Our target is a flavodoxin-like domain-containing protein from Candidatus Poseidoniales, an archaeal group, and the stretch we work with may be one domain of a larger protein. Flavodoxin-like domains are best known for holding a flavin cofactor. Here is the target chain: MIEKENQIGIYYGSQTGNAELLASDAGALATAYGFENKVAGLDEISVEEFSQNKFVIICTSTWGDGEQPDNAQEMYDMISEVSNDALSGTHFAVLGIGDTAFEMFCESAREWDSLLEQKGGLRTFERAECDVDYEDEADEWLVSTLELMKTEQEKED

The binder is a minibinder of 65 residues, with a short loop leading into three helices. This is where it starts: MNPSQQIFKRYRPEAYDRFESAISRVKGDPNLSVEEKRQLYKIADREAQIGYEEAKAEYRAAAAQ

Predicted starting complex, target first:
């Protein structure tokens, strides 16, 4: 019954800035693919805005003992409290960056990936778990993800 | 503030302040390219995580007392 807007929400959780830069790259690439899209920090949107997208890409880093970045925690908690079908009709993919030298590698991304599926989202592509040299892996992942989202978008007859 | 950031600030405040200042400076510098920002963020992040591990060790030692 609830229709989703035909657009991509590209949202970042970033403690130090790298996930924000990746989200900006993802937005530029999404525009090149012809998507209406919005790049924003997870602290800059509402649950209602998050929930209205047909497509969502999360770009998130992990810091400390596996916590969400400071700008992501509140949204993560609010999405955790929505109904388990609130994201039905949303297609998502999660891009994680971290550092394998530290314990909870890409835990933020794992948590978001699990949460979005729990709330009814359909996974477009397997989440990425990128180490400190993330650039090439992330770029390849973004291309693959956006191609799959474009294919899903074009299924609308 | 997440718990790891709180521990970092409490037990290594000078390193925490350097980390926050470094991130703010990079974000606010109009003369840095995207690639320059990326590399500076990676440096700041590695240094901050080392400082946090030191803060965490001190926090754990204090909790054991």
């Amino acid at each position: 019954m609830i229709e989703k807007e035909n657009q991509i929400g590209i949202y970042y959780g970033s403690q130090t800035g790298n996930a924000e830069l990746l989200a900006s790259d993802a937005g530029a690439l999404a525009t090149a693919y012809g998507f209406e899209n919005k790049v924003a920090g997870l602290d800059e949107i509402s649950v209602e805005e998050f929930s209205q997208n047909k497509f969502v890409i999360i770009c998130t880093s992990t810091w400390g003992d596996g916590e969400q970045p400071d700008n992501a925690q509140e949204m993560y908690d609010m999405i955790s409290e929505v109904s388990n079908d609130a994201l039905s009709g949303t297609h998502f993919a999660v891009l994680g960056i971290g550092d394998t030298a530290f314990e909870m590698f890409c835990e933020s991304a794992r948590e978001w990936d699990s949460l979005l599926e729990q709330k009814g989202g359909l996974r477009t592509f397997e989440r990425a778990e990128c180490d400190v040299d993330y650039e090439d892996e992330a770029d390849e992942w973004l291309v693959s993800t956006l191609e799959l989202m474009k294919t899903e978008q074009e299924k609308e007859d | 503030m997440n718990p790891s950031q709180q521990i970092f600030k409490r037990y290594r405040p000078e390193a925490y302040d350097r980390f926050e200042s470094a991130i703010s400076r990079v974000k606010g510098d109009p003369n840095l390219s995207v690639e320059e920002k990326r590399q500076l963020y990676k440096i700041a992040d590695r240094e901050a995580q080392i400082g946090y591990e030191e803060a965490k060790a001190e926090y754990r030692a204090a909790a054991a007392q």

Every structure and every outcome you hear about here is computed; nothing has been measured at the bench.

The site on the target is mostly loops. One runs through Gln15, Thr16 and Gly17 into a helix with Asn18, Glu20, Leu21 and Asp25. A second carries Trp63, Gly64, Asp65, Glu67, Gln68 and Asp70. A third holds Asp99, Ala101 and Phe102, and a fourth leads through Val132 and Asp133 to Tyr134 and Glu135. So we have a large exposed aromatic, Trp63, in surroundings rich in negative charge. The binder's helix 1 covers the Trp63 loop, helix 2 sits over Thr16 and Glu20, and helix 3 crosses the whole site.

Each mutant is compared with the parent, the best design so far. A mutant that beats the parent replaces it; otherwise the parent stays.

We begin on helix 3 with R38M/Y52R. In the parent, the binder's Arg38 forms a salt bridge with the target's Asp25, hydrogen-bonds to Tyr134 and lies against Tyr134 and Glu135. The binder's Tyr52 covers Trp63, Gly64 and Asp65, with a hydrogen bond to Asp65. What happens when both change? The modelled interface deteriorates badly, and the parent stays. The model cannot place this mutant reliably, so there are no new contacts to read. The likely problem is the loss of a positive charge beside Asp25 and of an aromatic ring beside Trp63, but the pair doesn't tell us which matters more.

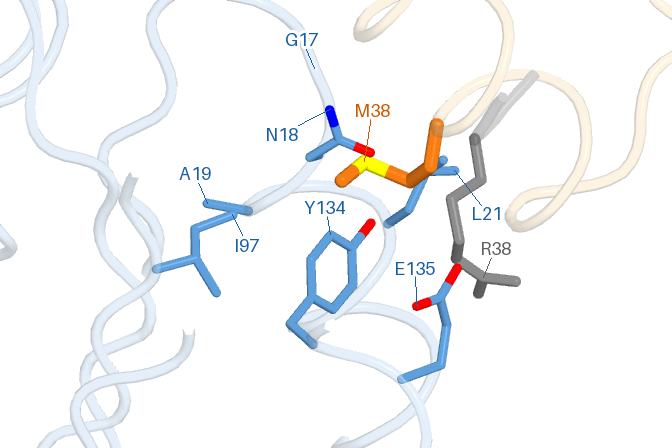
R38M modelled on the earlier design's pose, with the old side chain in gray, the new one in orange and target residues including Tyr134 and Glu135 in blue. These views use one predicted model apiece and draw its polar contacts as dashes; the text goes by what most predictions agree on, which may be fewer bonds.

Next, helix 1, with Q5L/R10K. The binder's Gln5 touches the target's Gln15 and Trp63, while Arg10 has no steady contact with the target. Predicted affinity is essentially unchanged, so the parent stays. Leu5 rests on the same two residues, and Lys10 is as uninvolved as Arg10 was. That probably explains the tie, even though the binder's Asn2 loses a hydrogen bond to Asp70.

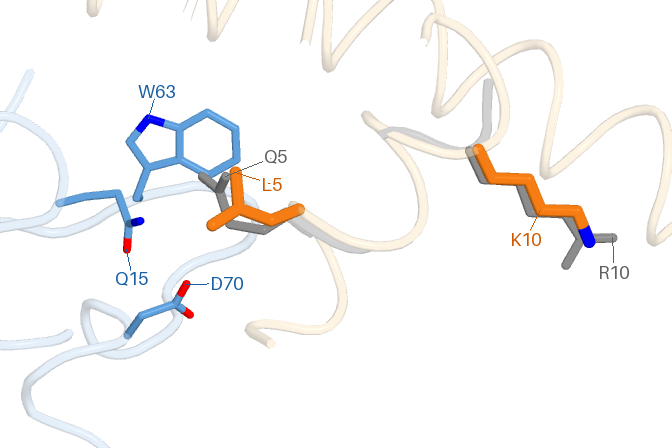
Q5L and R10K, drawn with the target's Gln15, Trp63 and Asp70.

Back to helix 3 for K42R/Y52F. The binder's Lys42 does three things: its side chain hydrogen-bonds to the backbone of the target's Val132, it lies against Tyr134, and it pairs with Glu135. Tyr52 is as before. This mutant is expected to be a weaker binder, and the parent stays. Arg42 now touches only Val132, and Phe52 keeps its three neighbors but loses the hydrogen bond to Asp65. Keeping the positive charge at 42 does not preserve the salt bridge, which may be the main cost, though Y52F could contribute.

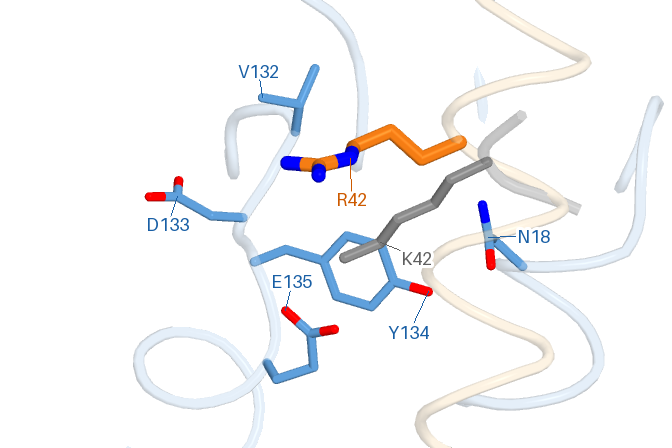
K42R, drawn near the target's Val132, Tyr134 and Glu135.

Now F19Y/A48G. The binder's Phe19, on helix 2, lies against the target's Thr16, and Ala48, on helix 3, just grazes Trp63. The pair is computed to be favorable, and it becomes the new parent. Tyr19 reaches both Thr16 and Trp63, while Gly48 still only grazes the tryptophan. The wider aromatic contact is a plausible reason, but the smaller residue at 48 could matter as well.

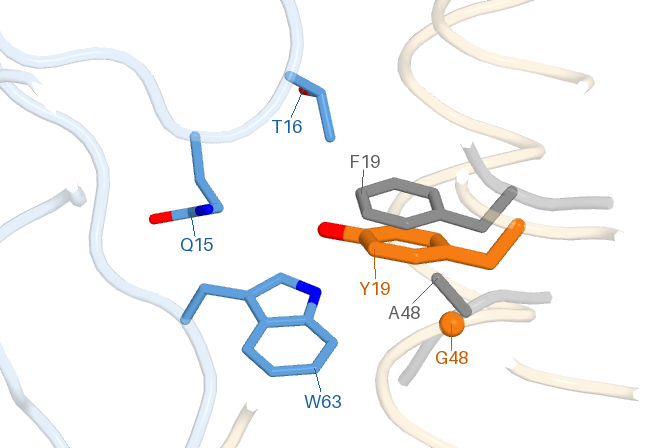
F19Y and A48G, drawn with the target's Gln15, Thr16 and Trp63.

We stay on helix 2 for I23V/K27R. The binder's Ile23 sits on the target's Thr16, and Lys27 makes only marginal contact with Glu20. Predicted affinity barely moves, and the parent keeps its place. Val23 still covers Thr16, and the Arg27 side chain gains a hydrogen bond to the backbone of Thr16. One extra bond at the rim seems to be worth little here, at least alongside a smaller residue at 23.

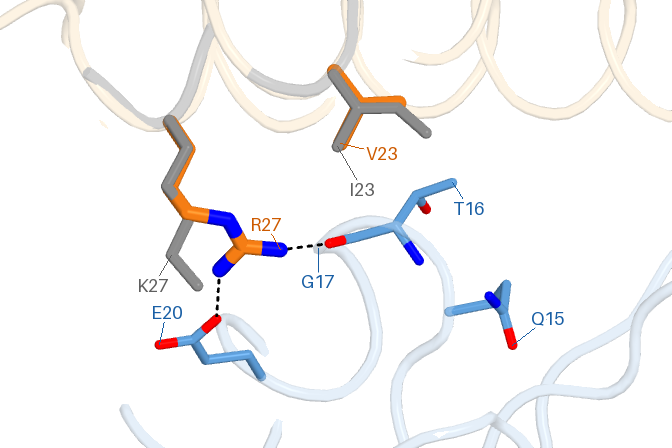
K27R and I23V, drawn with the target's Thr16, Gly17 and Glu20.

The same arginine comes back with a different partner: K27R/I50L. Lys27 is as we left it, and the binder's Ile50, on helix 3, has slight contact with the target's Phe102. This time the modelled interface improves, and both edits carry forward. Arg27 makes the same bond to the Thr16 backbone, and Leu50 now rests properly against Phe102. Since K27R gave no gain beside I23V, the nonpolar contact from Leu50 is the likelier source, but that is a hint and not an isolated result.

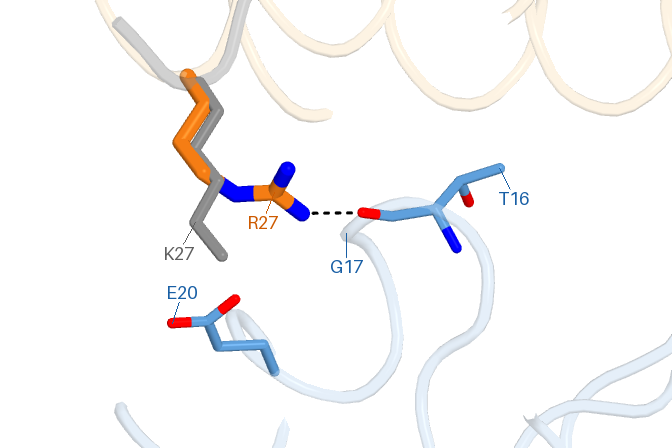
K27R, drawn with the target's Thr16, Gly17 and Glu20.

Does Tyr19 need its hydroxyl? Y19F/G51A asks that in part. The binder's Tyr19 touches the target's Thr16 and Trp63, and Gly51, on helix 3, touches nothing on the target. The mutant is computed to be neither favorable nor unfavorable, so the parent stays. Phe19 keeps both neighbors and Ala51 remains uninvolved. The ring, which both residues share, seems to supply most of what this position offers.

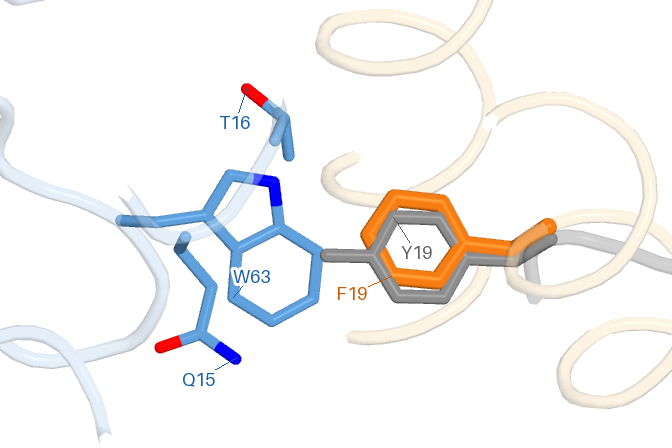
Y19F, drawn with the target's Gln15, Thr16 and Trp63.

A similar question on helix 3: Y52F/R60K. The binder's Tyr52 covers the target's Trp63, Gly64 and Asp65 and hydrogen-bonds to Asp65; Arg60 has no steady contact. Again predicted affinity holds level, and the parent stays. Phe52 covers the same three residues without the hydrogen bond. So the aromatic surface appears to matter more than that bond, and the earlier K42R/Y52F loss looks more like a position 42 effect.

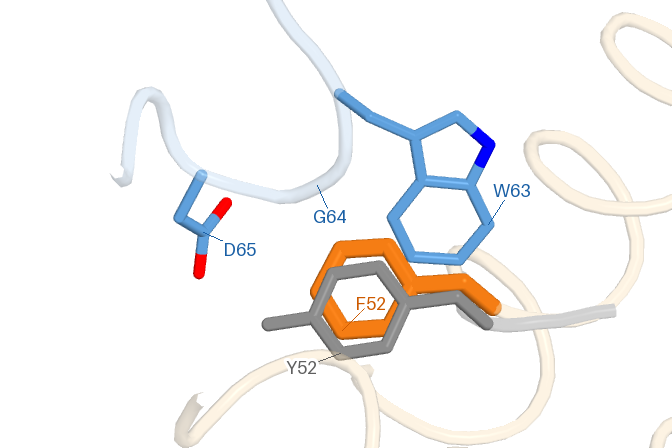
Y52F, drawn with the target's Trp63, Gly64 and Asp65.

Helix 1 again, with Q5L/F8L. The binder's Gln5 touches the target's Gln15 and Trp63, and Phe8 lies against Trp63. This mutant is expected to be a stronger binder, and it is our new parent. Leu5 and Leu8 both rest on Trp63, and Tyr19 picks up a hydrogen bond to Thr16. Yet Asn2 and Ser4 each lose a hydrogen bond, so the contacts don't really explain the gain. Two nonpolar side chains do suit a tryptophan, and that is as far as I would go.

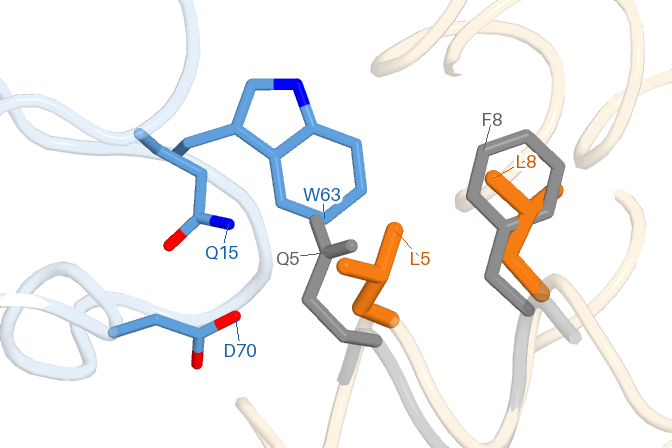
Q5L and F8L, drawn with the target's Gln15, Trp63 and Asp70.

Next, K42Y/R46K on helix 3. Lys42 still has its three partners, the Val132 backbone, Tyr134 and Glu135. The binder's Arg46 pairs with the target's Asp99 and lies against Phe102. Predicted affinity decreases sharply, and the parent stays. Tyr42 touches only Val132, while Lys46 keeps the salt bridge but leaves Phe102. The missing positive charge opposite Glu135 is a likely cause, though R46K may add to it.

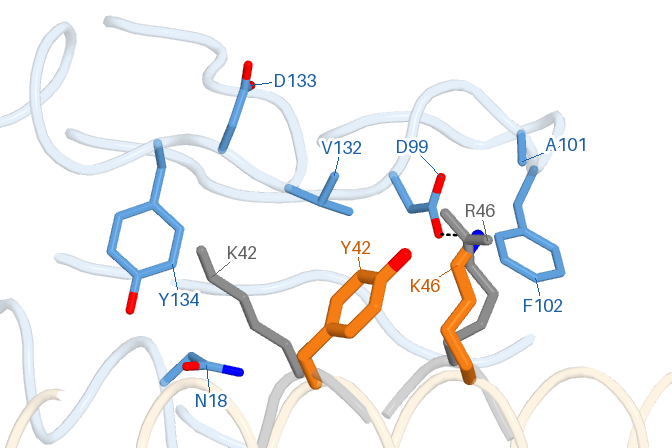
K42Y and R46K, drawn with target residues including Asp99, Phe102, Val132 and Tyr134.

One turn along, R46Y/Q49F. Arg46 is as just described. The binder's Gln49 rests on the target's Gly64 and Phe102, and its side chain hydrogen-bonds to the backbone of Gly64. The mutant is computed to be strongly unfavorable, and the parent stays. Tyr46 finds no steady contact at all, and Phe49 covers Ala101 and Phe102 without the Gly64 bond. Added aromatic surface apparently doesn't repay the polar contacts lost.

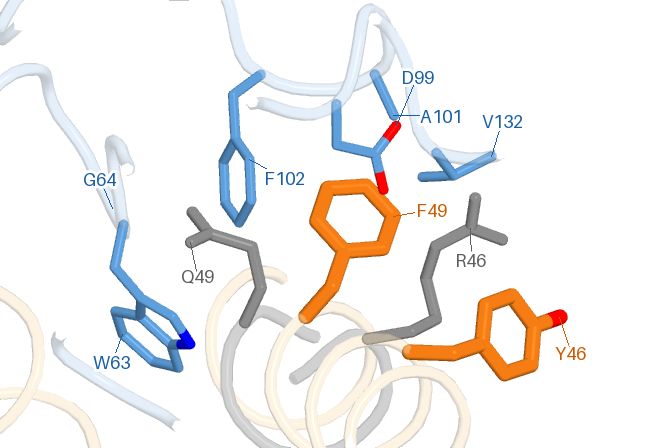
Q49F and R46Y, drawn with target residues including Gly64, Asp99, Ala101 and Phe102.

Now I23K/D45S. The binder's Ile23, on helix 2, covers the target's Thr16; Asp45, on helix 3, touches Thr16 and hydrogen-bonds to it. The modelled interface improves, and this mutant becomes the parent. Lys23 stays on Thr16 while its side chain hydrogen-bonds to the backbone of Gln15. Ser45 also stays on Thr16, and its own backbone bonds to Trp63. The new polar contact from Lys23 is a reasonable explanation, as is removing a negative charge from an acidic site; the pair doesn't separate them.

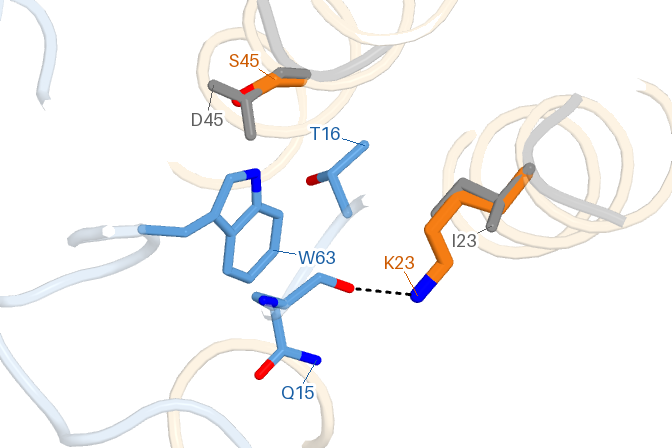
D45S and I23K, drawn with the target's Gln15, Thr16 and Trp63.

What about charge at the edge? R27E/E35D reverses one and shortens another. The binder's Arg27 now pairs with the target's Glu20, and Glu35, on helix 3, sits uncomfortably near Glu135. Predicted affinity stays about where it was, and so does the parent. Glu27 and Asp35 both end up without steady contacts. Losing an attraction and easing a repulsion may roughly cancel.

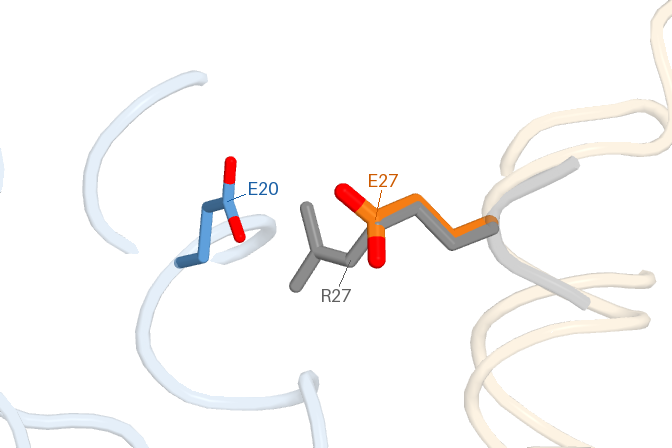
R27E, drawn with the target's Glu20.

On to Q49V/K56Y, both on helix 3. Gln49 has its Gly64 backbone bond and its contact with Phe102, and the binder's Lys56 forms a salt bridge with the target's Asp65. This one is expected to be a much weaker binder, and the parent stays. The model gives no trustworthy placement, so we can't list new contacts. Both edits remove polar partners, which fits the loss without dividing the blame.

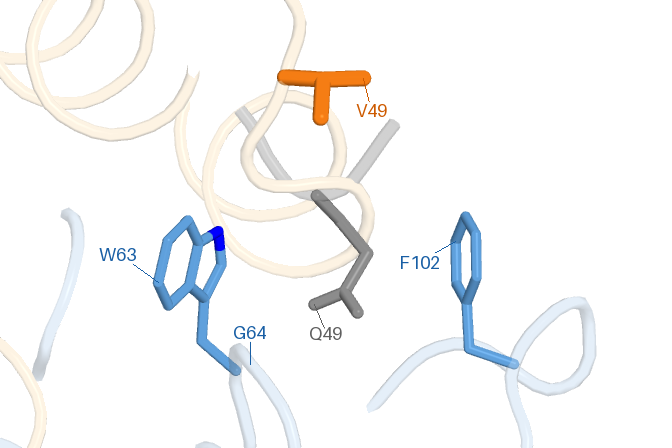
Q49V modelled on the earlier design's pose, drawn with the target's Trp63, Gly64 and Phe102.

Then K23V/Y41R. Lys23 holds the Gln15 backbone and Thr16, and the binder's Tyr41, on helix 3, covers the target's Thr16, Gly17 and Leu21. Predicted affinity drops a long way, and the parent stays. Val23 scarcely meets Thr16. Arg41 finds Thr16, Gly17 and Asn18, and bonds to the Thr16 backbone, but leaves Leu21. Likely we are losing the Lys23 bond, the aromatic cover, or both.

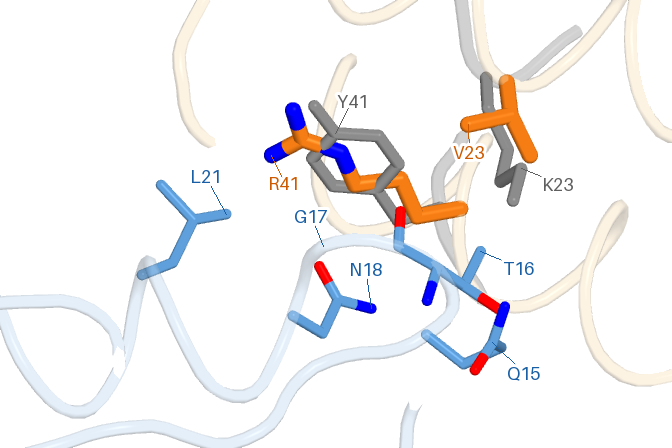
Y41R and K23V, drawn with target residues including Gln15, Thr16, Gly17 and Leu21.

Y19F returns, now as Y19F/E53R. Tyr19 hydrogen-bonds to the target's Thr16 and touches Trp63; the binder's Glu53, on helix 3, lies against Phe102. The mutant is computed to be unfavorable, and the parent stays. Phe19 covers Thr16 and Trp63, while Arg53 stays on Phe102 and bonds to the backbone of Ala101. That looks fine on paper, so the contacts don't explain the result. Y19F was neutral earlier, which points tentatively at E53R, but the parent has changed since then.

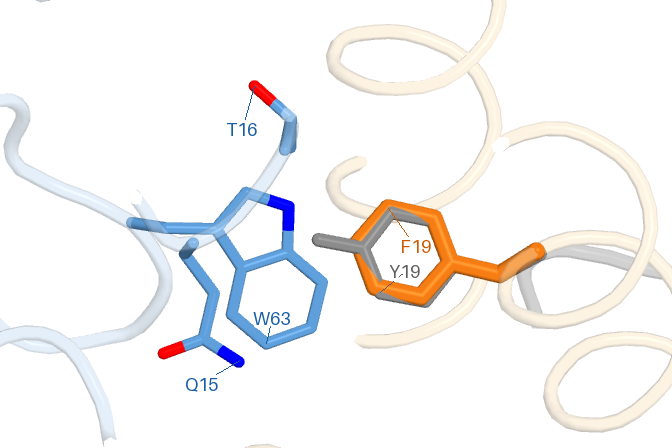
Y19F, drawn with the target's Gln15, Thr16 and Trp63.

Next, L5Y/R46F. Leu5 rests on the target's Trp63, and Arg46 pairs with Asp99. The modelled interface deteriorates severely, and the parent stays. Tyr5 actually gains, touching Gln15 and Trp63 with a hydrogen bond to Gln15. Phe46 swaps the salt bridge for contact with Phe102. The lost charge pairing with Asp99 is the more natural suspect.

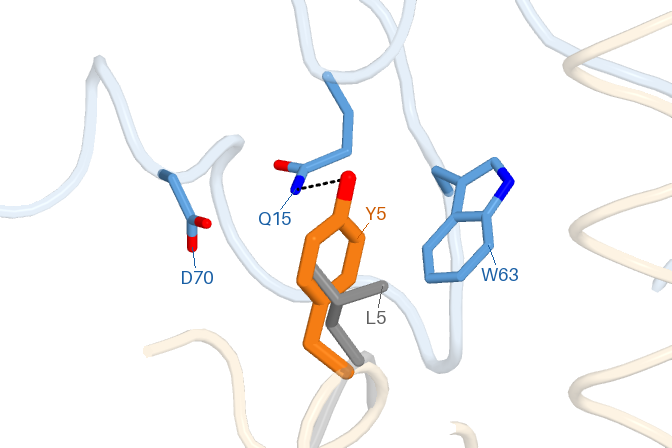
L5Y, drawn with the target's Gln15, Trp63 and Asp70.

And K23I/G48A, which puts back two earlier residues. Lys23 bonds to the Gln15 backbone and covers the target's Thr16; Gly48 only skims Trp63. Predicted affinity falls heavily, and the parent stays. Ile23 keeps Thr16 but not the bond, and Ala48 moves onto Trp63 while Tyr19 loses its contact there. Either the missing polar contact or the extra bulk at 48 could be responsible.

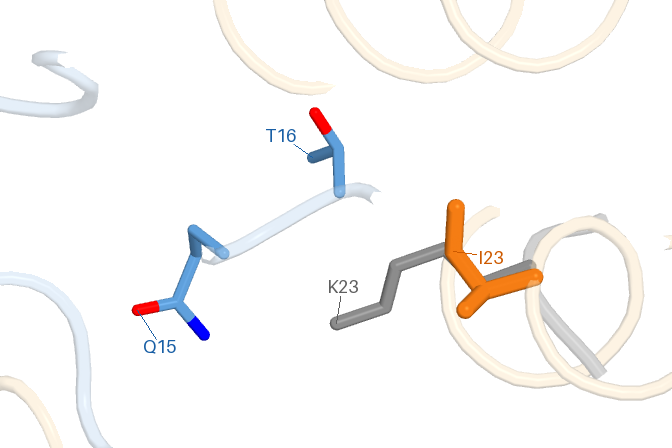
K23I, drawn with the target's Gln15 and Thr16.

That leaves the I23K/D45S mutant as the overall best. It carries F19Y, A48G, K27R, I50L, Q5L, F8L, I23K and D45S, and it is expected to be a much stronger binder than the starting design: MNPSLQILKRYRPEAYDRYESAKSRVRGDPNLSVEEKRQLYKIASREGQLGYEEAKAEYRAAAAQ

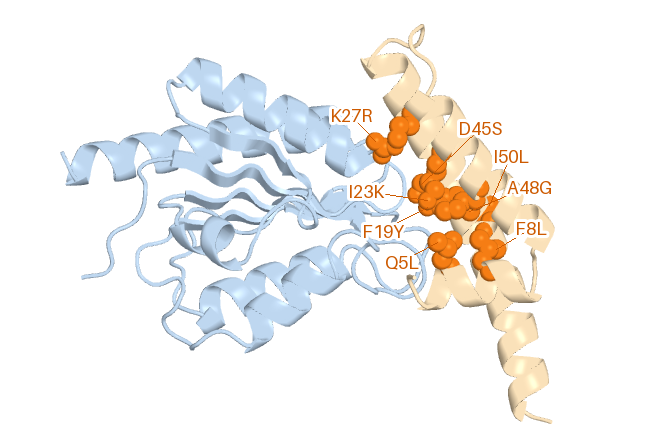
The whole final complex, with the target in pale blue, the binder in pale orange and the side chains that differ from the start as orange spheres.

So what does this target want, as far as the predictions go? Around the target's Trp63, they favor nonpolar and aromatic cover: leucine at binder positions 5 and 8, and an aromatic ring at 19 and 52, where the hydroxyl seems largely optional. Leucine at 50 suits Phe102. Facing the acidic residues, they favor keeping Lys42 near Glu135 and Arg46 near Asp99; every mutant that changed either one lost ground, though always with a second edit. Arg38 and Lys56 deserve the same caution, on thinner evidence.

Near the loop at Gln15 and Thr16, lysine at 23 looks better than isoleucine or valine, with Ser45 and Gly48 beside it, and Tyr41 is best left alone. Gln49 should stay polar, since both nonpolar replacements came with large losses. Position 27 is forgiving, and positions 10, 51 and 60, away from the interface, tolerate change.

What to avoid, then, is trading a well-placed charge or polar side chain for more greasy surface, or assuming that any positive charge will do: arginine didn't stand in for Lys42. And remember that most of these edits traveled in pairs, so single mutants would be the next thing to test.